# Shaping a minibinder interface against lactoylglutathione lyase

The target was a bacterial lactoylglutathione lyase.

Target sequence: MIDQFGKVMIYVADPQRVAAFWEQTVGFVRVTTQELEGRVLSVELAPAAGHAASLVLFERATVAQMSPELNLGTPSILFGSHDAAGMRSRLEAAGVTVGELAHHGGRTTFNFADPEGNYFAVEQL

Starting minibinder: LTVPDRVIRAAIEFQRKASKDKDFLKTDKPIQKVLEEFKKELSPEAQKDLREYLEAVKEVKAQYPDDKNAFSQVMMPYFHDFLNKLNAYMQ

Modelled complex:
Amino acid sequence: MIDQFGKVMIYVADPQRVAAFWEQTVGFVRVTTQELEGRVLSVELAPAAGHAASLVLFERATVAQMSPELNLGTPSILFGSHDAAGMRSRLEAAGVTVGELAHHGGRTTFNFADPEGNYFAVEQL
Amino acid sequence: LTVPDRVIRAAIEFQRKASKDKDFLKTDKPIQKVLEEFKKELSPEAQKDLREYLEAVKEVKAQYPDDKNAFSQVMMPYFHDFLNKLNAYMQ
């Protein structure tokens, strides 16, 4: 049986720029950075230090070269927040594209876009 | 180019060739070629990590000889793990 959700790979055009968004705007912590020939090849980020699950932002162009058949699309991810409405307000104030708070079946959710137009959902915990 | 840069480029090309050509790893010649290229430039620990990554490419390709998407999806965590190990060597 699976005992831990480990890593999700997300393929982005500019890992340095997208990592800055997750770190500085969303509040994730940087776990590792990998470089190739002086540029950022990948960045691993987590919601907090010691968190079991992480995102790995990979430079799309390099992965496309290595694995031309790989589906490089961003998966649907639902994050949990103890204050989804407050998070939405802070992201909106920072200029992030956000959707409306939605209430469906007892769940409160919203979505937001990263700087490259990839969308992610957040639910109220 | 630094030695780590050259190793990473070699790994990228090795994985690309394995994905593209199901006959690429019929023998161990391609693995031995990469290991020999870096034999004098890597510590024994780094050589072991490189071998383990290259052997993982061969093993995963054997499981998915015709499904390039499955091969690549399974390999991405191994590639990232290898990058982390190589980064520790550079520290």

All structures and effects of sequence changes described here were computed, not measured.

## Where the binder's first and fourth helices meet the target

The first mutant, with serine in place of binder Arg16 and arginine in place of His80, was predicted to bind more weakly than the start. On the fourth helix, His80 had lain against the target's strands, hydrogen bonding to target Lys7. Arginine formed a salt bridge with target Glu44 but brought its positive charge close to that lysine. Repulsion is a plausible cause, although Ser16, which still touched target Met66, may have contributed.

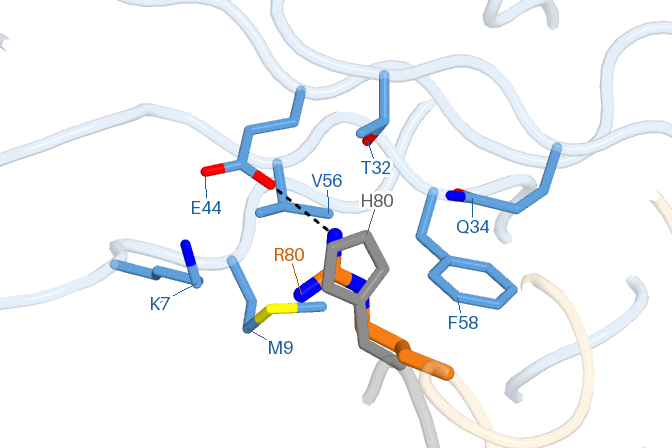
Arginine (new, orange) in place of His80 (old, gray), with target residues including Lys7, Glu44 and Phe58 in blue. Dashes in these pictures mark polar contacts in a single prediction; the discussion ignores those that don't recur across predictions.

With lysine in place of Leu1, histidine in place of Asp5 and phenylalanine in place of Arg16, the modelled interface deteriorated relative to the start. Lys1 stayed against target Glu37, and Phe16 added contact with target Pro68. On the first helix, His5 traded aspartate's hydrogen bond to the backbone of target Glu37 for one to that of Glu35, possibly a poor exchange.

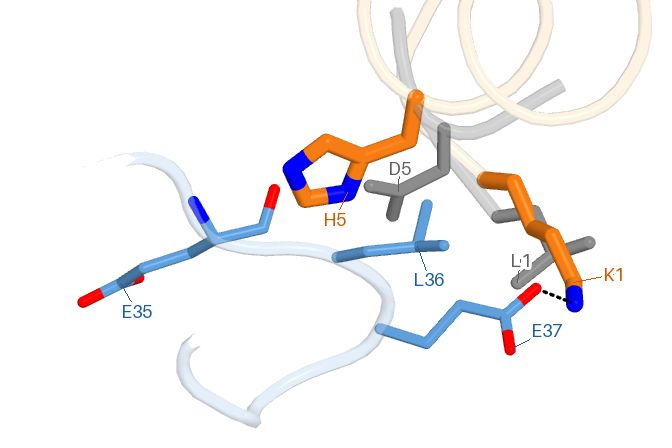
Histidine in place of Asp5 and lysine in place of Leu1, beside target Glu35, Leu36 and Glu37.

A mutant with leucine in place of Lys20, glycine in place of Lys68 and aspartate in place of Tyr89 ranked higher and became the best design so far, the base for subsequent changes. Leu20 reached target Pro68, where lysine had made no lasting contact. Gly68 largely gave up contact with target Glu69, and position 89 stayed outside the interface. Leucine against a proline ring is a sensible nonpolar pairing, but its contribution was not isolated.

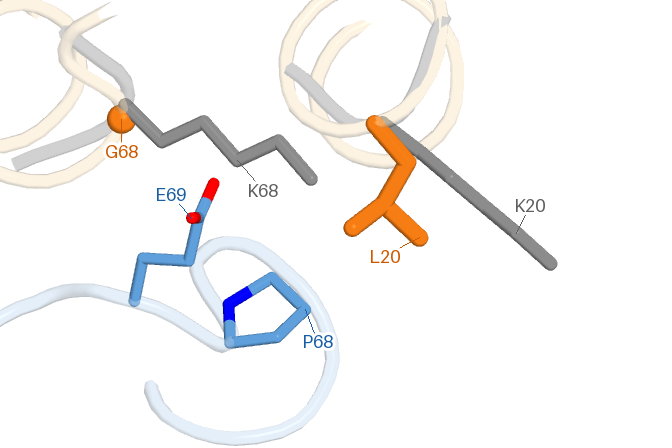
Glycine in place of Lys68 and leucine in place of Lys20, near target Pro68 and Glu69.

## The target's loops and the surface between them

Phenylalanine in place of Arg9 left predicted binding about the same and was not kept. A salt bridge with target Glu37 gave way to ring contacts with target Leu36 and Glu37, which may have compensated.

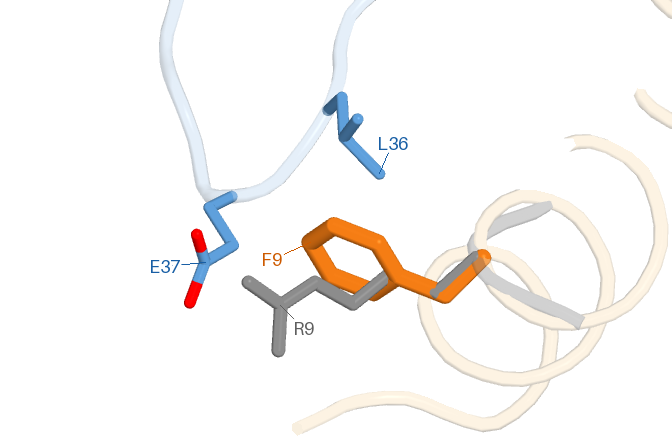
Phenylalanine in place of Arg9, beside target Leu36 and Glu37.

Glycine in place of Arg16, with aspartate in place of Ser72, ranked level with the best design so far and, like every tie, was set aside. Gly16 lost most of the contact with target Met66. Serine had rested against target Leu70, while Asp72 added hydrogen bonds to the target backbone at Glu69 and Leu70. Gains and losses may have cancelled.

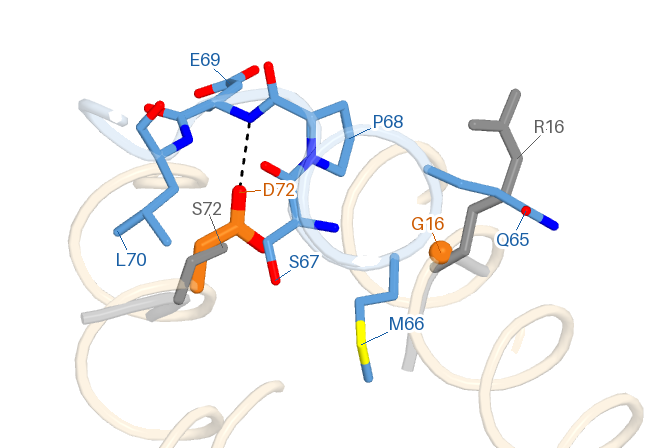
Aspartate in place of Ser72 and glycine in place of Arg16, along target Gln65 to Leu70.

Alanine in place of Leu20, arginine in place of Phe79 and serine in place of Asn87 made the modelled interaction much weaker. Ala20 no longer reached target Pro68, and position 87 remained marginal. Arg79 kept phenylalanine's neighbours, target Phe58 and Met66, and a charge in such nonpolar company was probably costly.

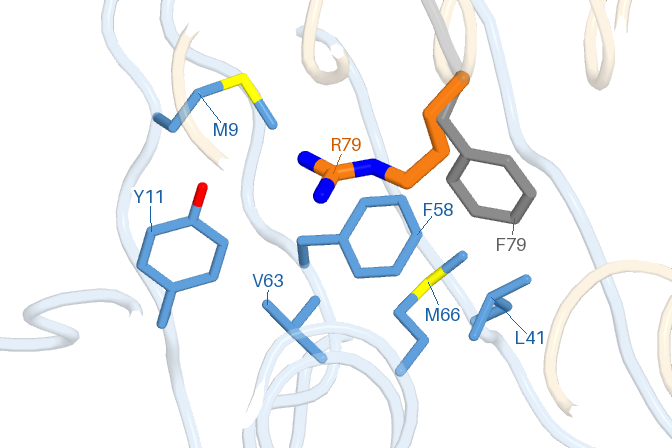
Arginine in place of Phe79, near target Phe58, Val63 and Met66.

A mutant carrying tyrosine in place of Asp5, asparagine in place of Arg9 and tryptophan in place of Leu20 was expected to be a far weaker binder. Target Glu37 lost both the backbone hydrogen bond from Asp5 and the salt bridge from Arg9. Despite its size, Trp20 did not settle against target Pro68. Any of these losses could have mattered.

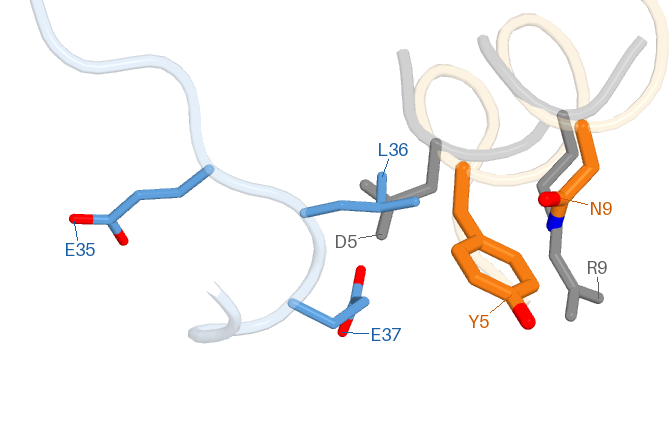
Tyrosine in place of Asp5 and asparagine in place of Arg9, near target Leu36 and Glu37.

## Around target Phe58 and Met66

Leucine in place of Gln15, serine in place of His80 and histidine in place of Asn87 hardly moved the ranking. Leu15 still met target Met66, and His87 only grazed target Gln34. Ser80 retained target Phe58 but lost target Lys7, Glu44 and Val56. New contacts from binder Met76 to target Met66 and Leu70 may have offset this.

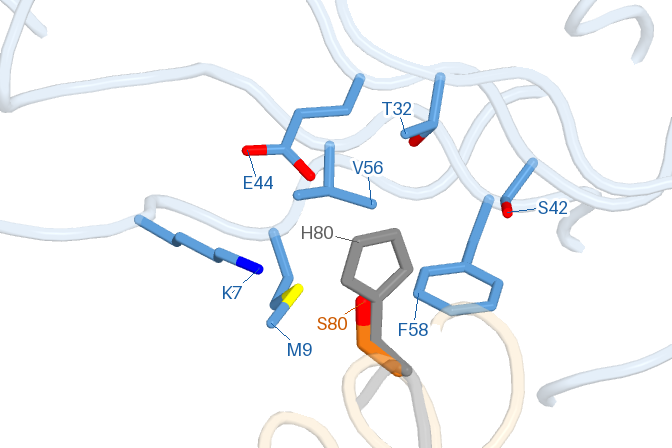
Serine in place of His80, facing target Lys7, Glu44, Val56 and Phe58.

With methionine in place of Ile8, leucine in place of Arg16 and glutamine in place of Leu83, the design ranked lower. Met8 drew away from target Leu36, and Leu16 took over contact with target Pro68 from binder Leu20. Gln83 hydrogen bonded to the backbone of target Glu35 but gave up target Leu41 and Phe58. The new bond perhaps could not repay the lost nonpolar packing.

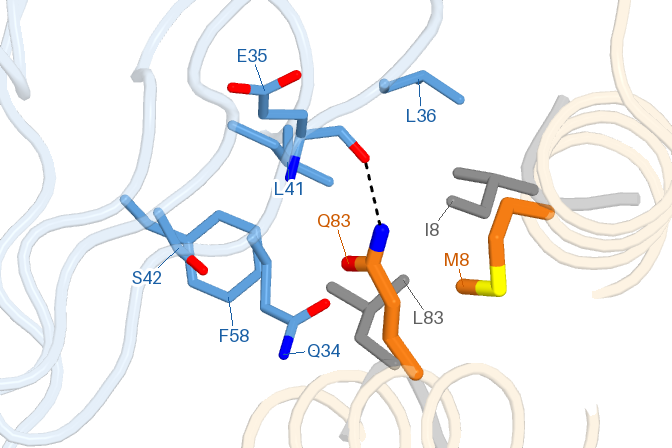
Glutamine in place of Leu83 and methionine in place of Ile8, near target Leu36, Leu41 and Phe58.

Isoleucine in place of Gln15 and glycine in place of Met76 caused the modelled interface to deteriorate sharply. Ile15 preserved contact with target Met66. Met76 had nestled among target Tyr11, Phe58 and Val63, and glycine, having no side chain, reached none of them. Vacating this hydrophobic patch is the likelier explanation.

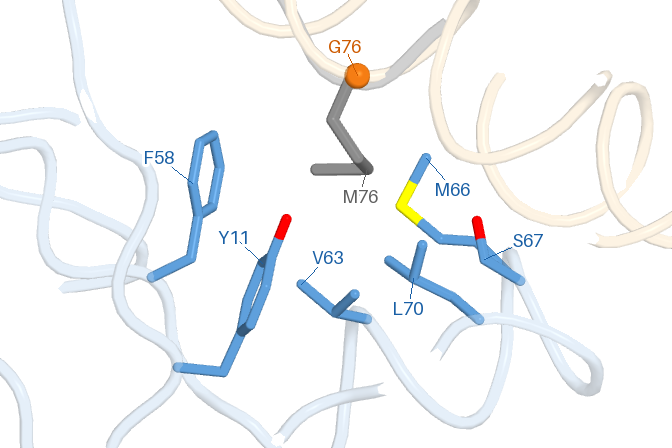
Glycine in place of Met76, facing target Tyr11, Phe58 and Val63.

## Along target Gln34 to Glu37

Lysine in place of Asp5, on its own, was predicted to bind far more weakly. It still touched target Leu36 but lost target Glu37, including the backbone hydrogen bond. A positive charge near a glutamate might look attractive, but lysine's side chain cannot accept a hydrogen bond from a backbone amide, which was probably aspartate's role.

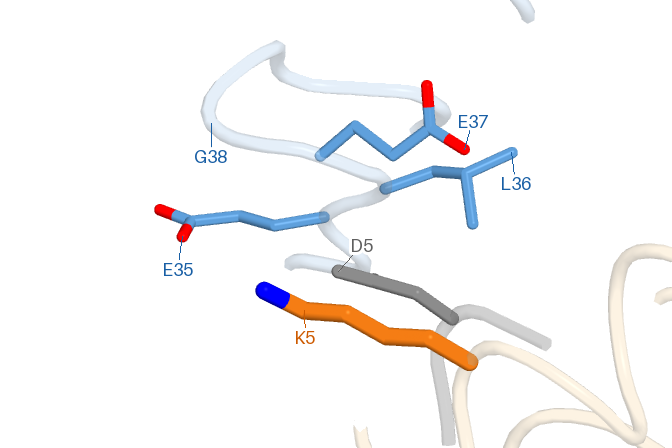
Lysine in place of Asp5, beside target Glu35 to Gly38.

Serine in place of Asp5, with glutamate in place of Asn69, left the modelled interaction essentially unchanged. Ser5 shed aspartate's packing yet kept the bond to the backbone of target Glu37, suggesting that this bond mattered more than the charge. Binder position 69 lost its hydrogen bond to the backbone of target Asn71 without an evident net cost.

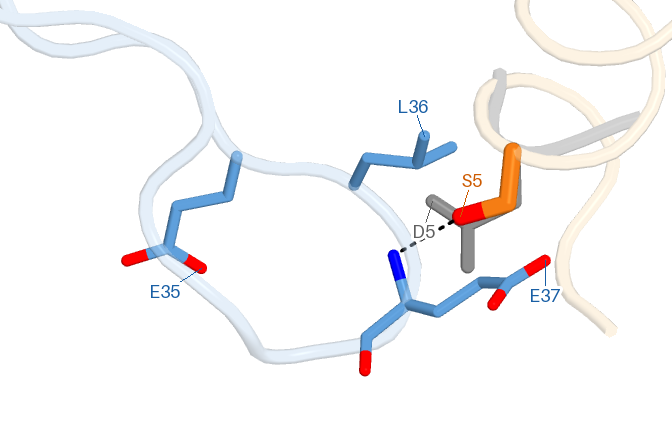
Serine in place of Asp5, beside target Glu35, Leu36 and Glu37.

Threonine in place of Asn84 ranked about equal to the best design so far. Asparagine had hydrogen bonded to target Gln34, which threonine only brushed, so that bond appeared dispensable.

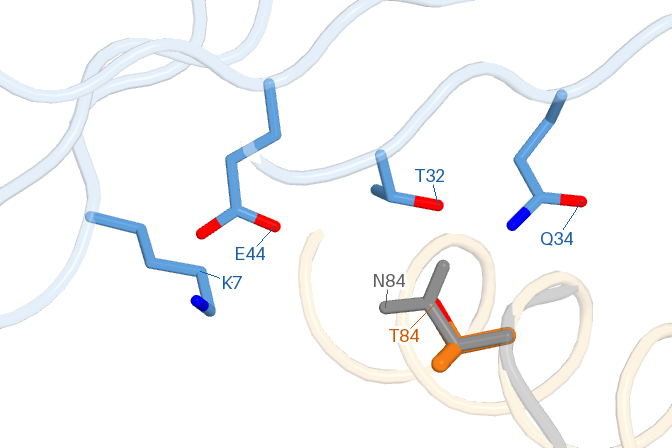
Threonine in place of Asn84, near target Thr32 and Gln34.

Threonine in place of Asp5 was expected to give a weaker binder. It stayed against target Leu36 and Glu37 but lacked the backbone hydrogen bond. Threonine has a hydroxyl, as serine does, but its branching may have kept that group from pointing suitably.

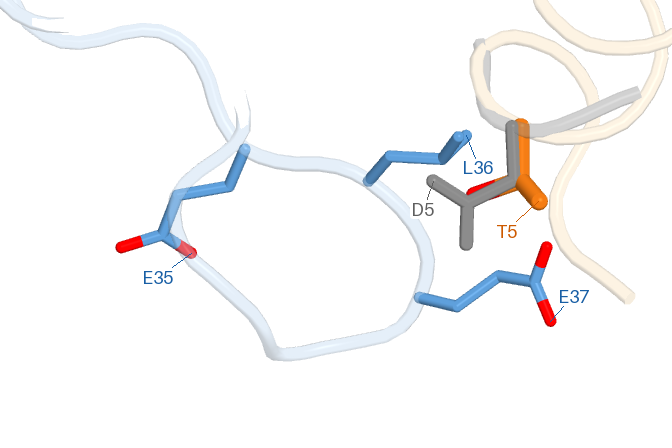
Threonine in place of Asp5, beside target Glu35, Leu36 and Glu37.

## The rim of the interface

With glycine in place of Ser72, the modelled interface improved, making this mutant the best design so far. Serine had leaned on target Leu70, whereas glycine only skimmed it and target Ser67. Elsewhere, binder Ile12 gained target Gln65, binder Met76 gained target Met66, and the backbones of binder Arg16 and target Met66 formed a hydrogen bond. Removing a side chain may have let the surrounding surfaces fit more closely.

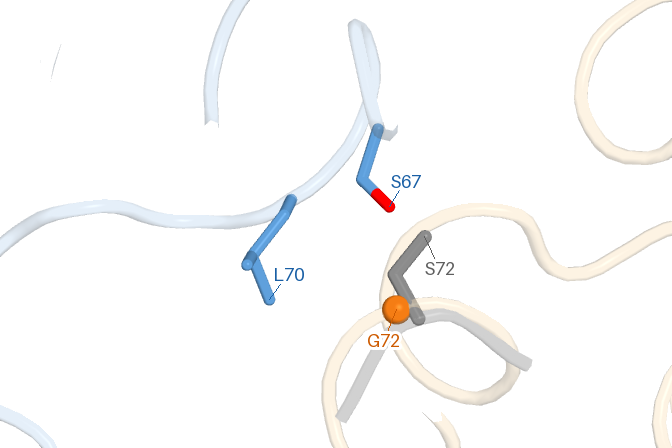
Glycine in place of Ser72, near target Ser67 and Leu70.

Glutamine in place of Arg9 and methionine in place of Gln15 made no appreciable difference to predicted binding. Gln9 replaced the salt bridge to target Glu37 with a hydrogen bond. Met15 kept contact with target Met66 but lost a hydrogen bond to target Ser67. Both positions seemed tolerant.

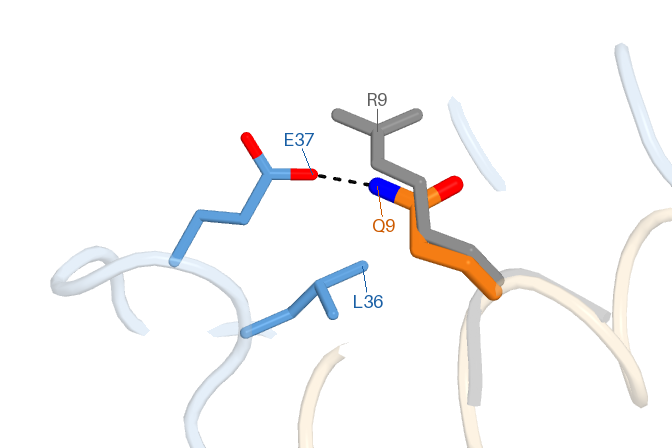
Glutamine in place of Arg9, beside target Leu36 and Glu37.

With lysine in place of Asn87, the ranking held steady. Asparagine had scarcely reached target Gln34, while the longer lysine hydrogen bonded to the backbone of target Thr33. Such a peripheral bond may gain little over bonding to water.

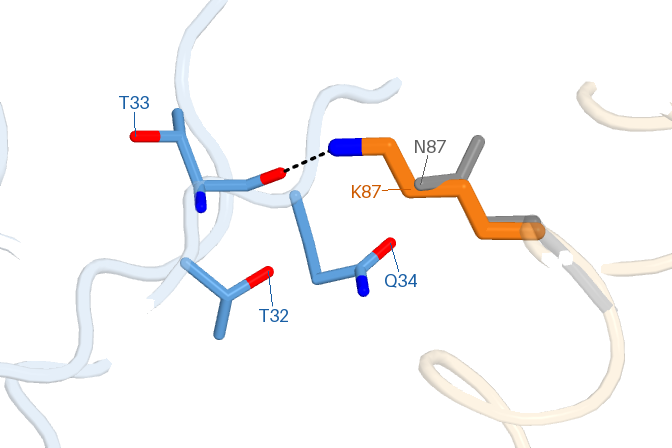
Lysine in place of Asn87, near target Thr32, Thr33 and Gln34.

## From the target's strands to its Glu69 loop

A mutant with lysine in place of Tyr78 and tyrosine in place of His80 was predicted to bind more tightly and became the best design so far. Position 78 made no stable target contact before or after. Tyr80 covered the same target residues as histidine (Lys7, Met9, Glu44, Val56 and Phe58) but hydrogen bonded to Glu44 instead of Lys7. A larger ring tipped with a hydroxyl plausibly suits this partly nonpolar, partly charged surface, though an indirect effect of Lys78 cannot be excluded.

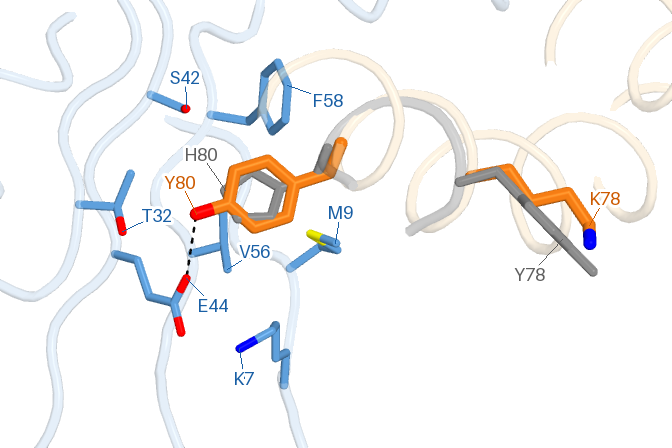
Tyrosine in place of His80 and lysine in place of Tyr78, with target Lys7, Glu44 and Phe58.

Alanine in place of Arg16, with lysine in place of Gly68, left the modelled interface about as favorable as before. Ala16 lost target Gln65 but kept its contact and backbone hydrogen bond with target Met66. Lys68 formed a salt bridge with target Glu69. Either the effects balanced or both were small.

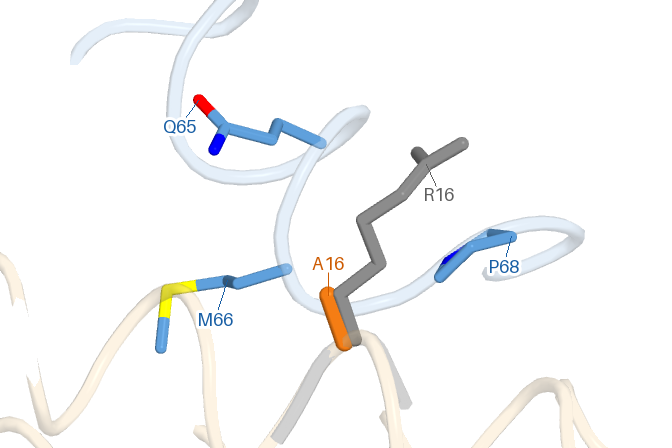
Alanine in place of Arg16, near target Gln65, Met66 and Pro68.

## The interface as a whole

The best design overall carried Leu20, Gly68, Gly72, Lys78, Tyr80 and Asp89. It ranked far above the start, and its interface was predicted with confidence.

Final sequence: LTVPDRVIRAAIEFQRKASLDKDFLKTDKPIQKVLEEFKKELSPEAQKDLREYLEAVKEVKAQYPDDGNAFGQVMMPKFYDFLNKLNADMQ

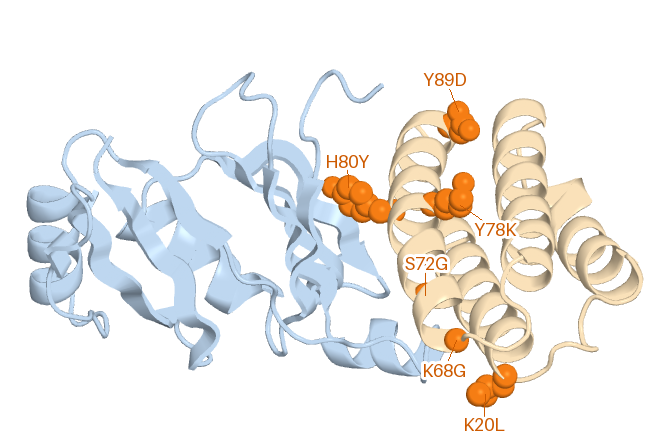
The final complex, with the target pale blue, the binder pale orange and side chains that differ from the start as orange spheres.

The predictions favor a hydrophobic centre on the binder's fourth helix, with Met76, Phe79 and Leu83 gathered around target Phe58. Mutants with glycine, arginine and glutamine at these respective positions all ranked lower, though each carried other changes. Next to them, the predictions favor tyrosine at position 80, reaching target Glu44, while arginine near target Lys7 appears best avoided.

On the first helix, they favor a small hydrogen bond acceptor at position 5, aspartate or serine, for the backbone of target Glu37. Every mutant lacking that bond ranked lower, including those with only lysine or threonine introduced. Nonpolar contacts from Ile8 to target Leu36 and from Leu20 to target Pro68 also look useful, on less direct evidence.

At binder position 72, facing target Leu70, the predictions favor glycine over serine. Binder positions 9, 15, 16, 84 and 87 allow more freedom, and extra polar contacts at the rim brought no clear predicted gain.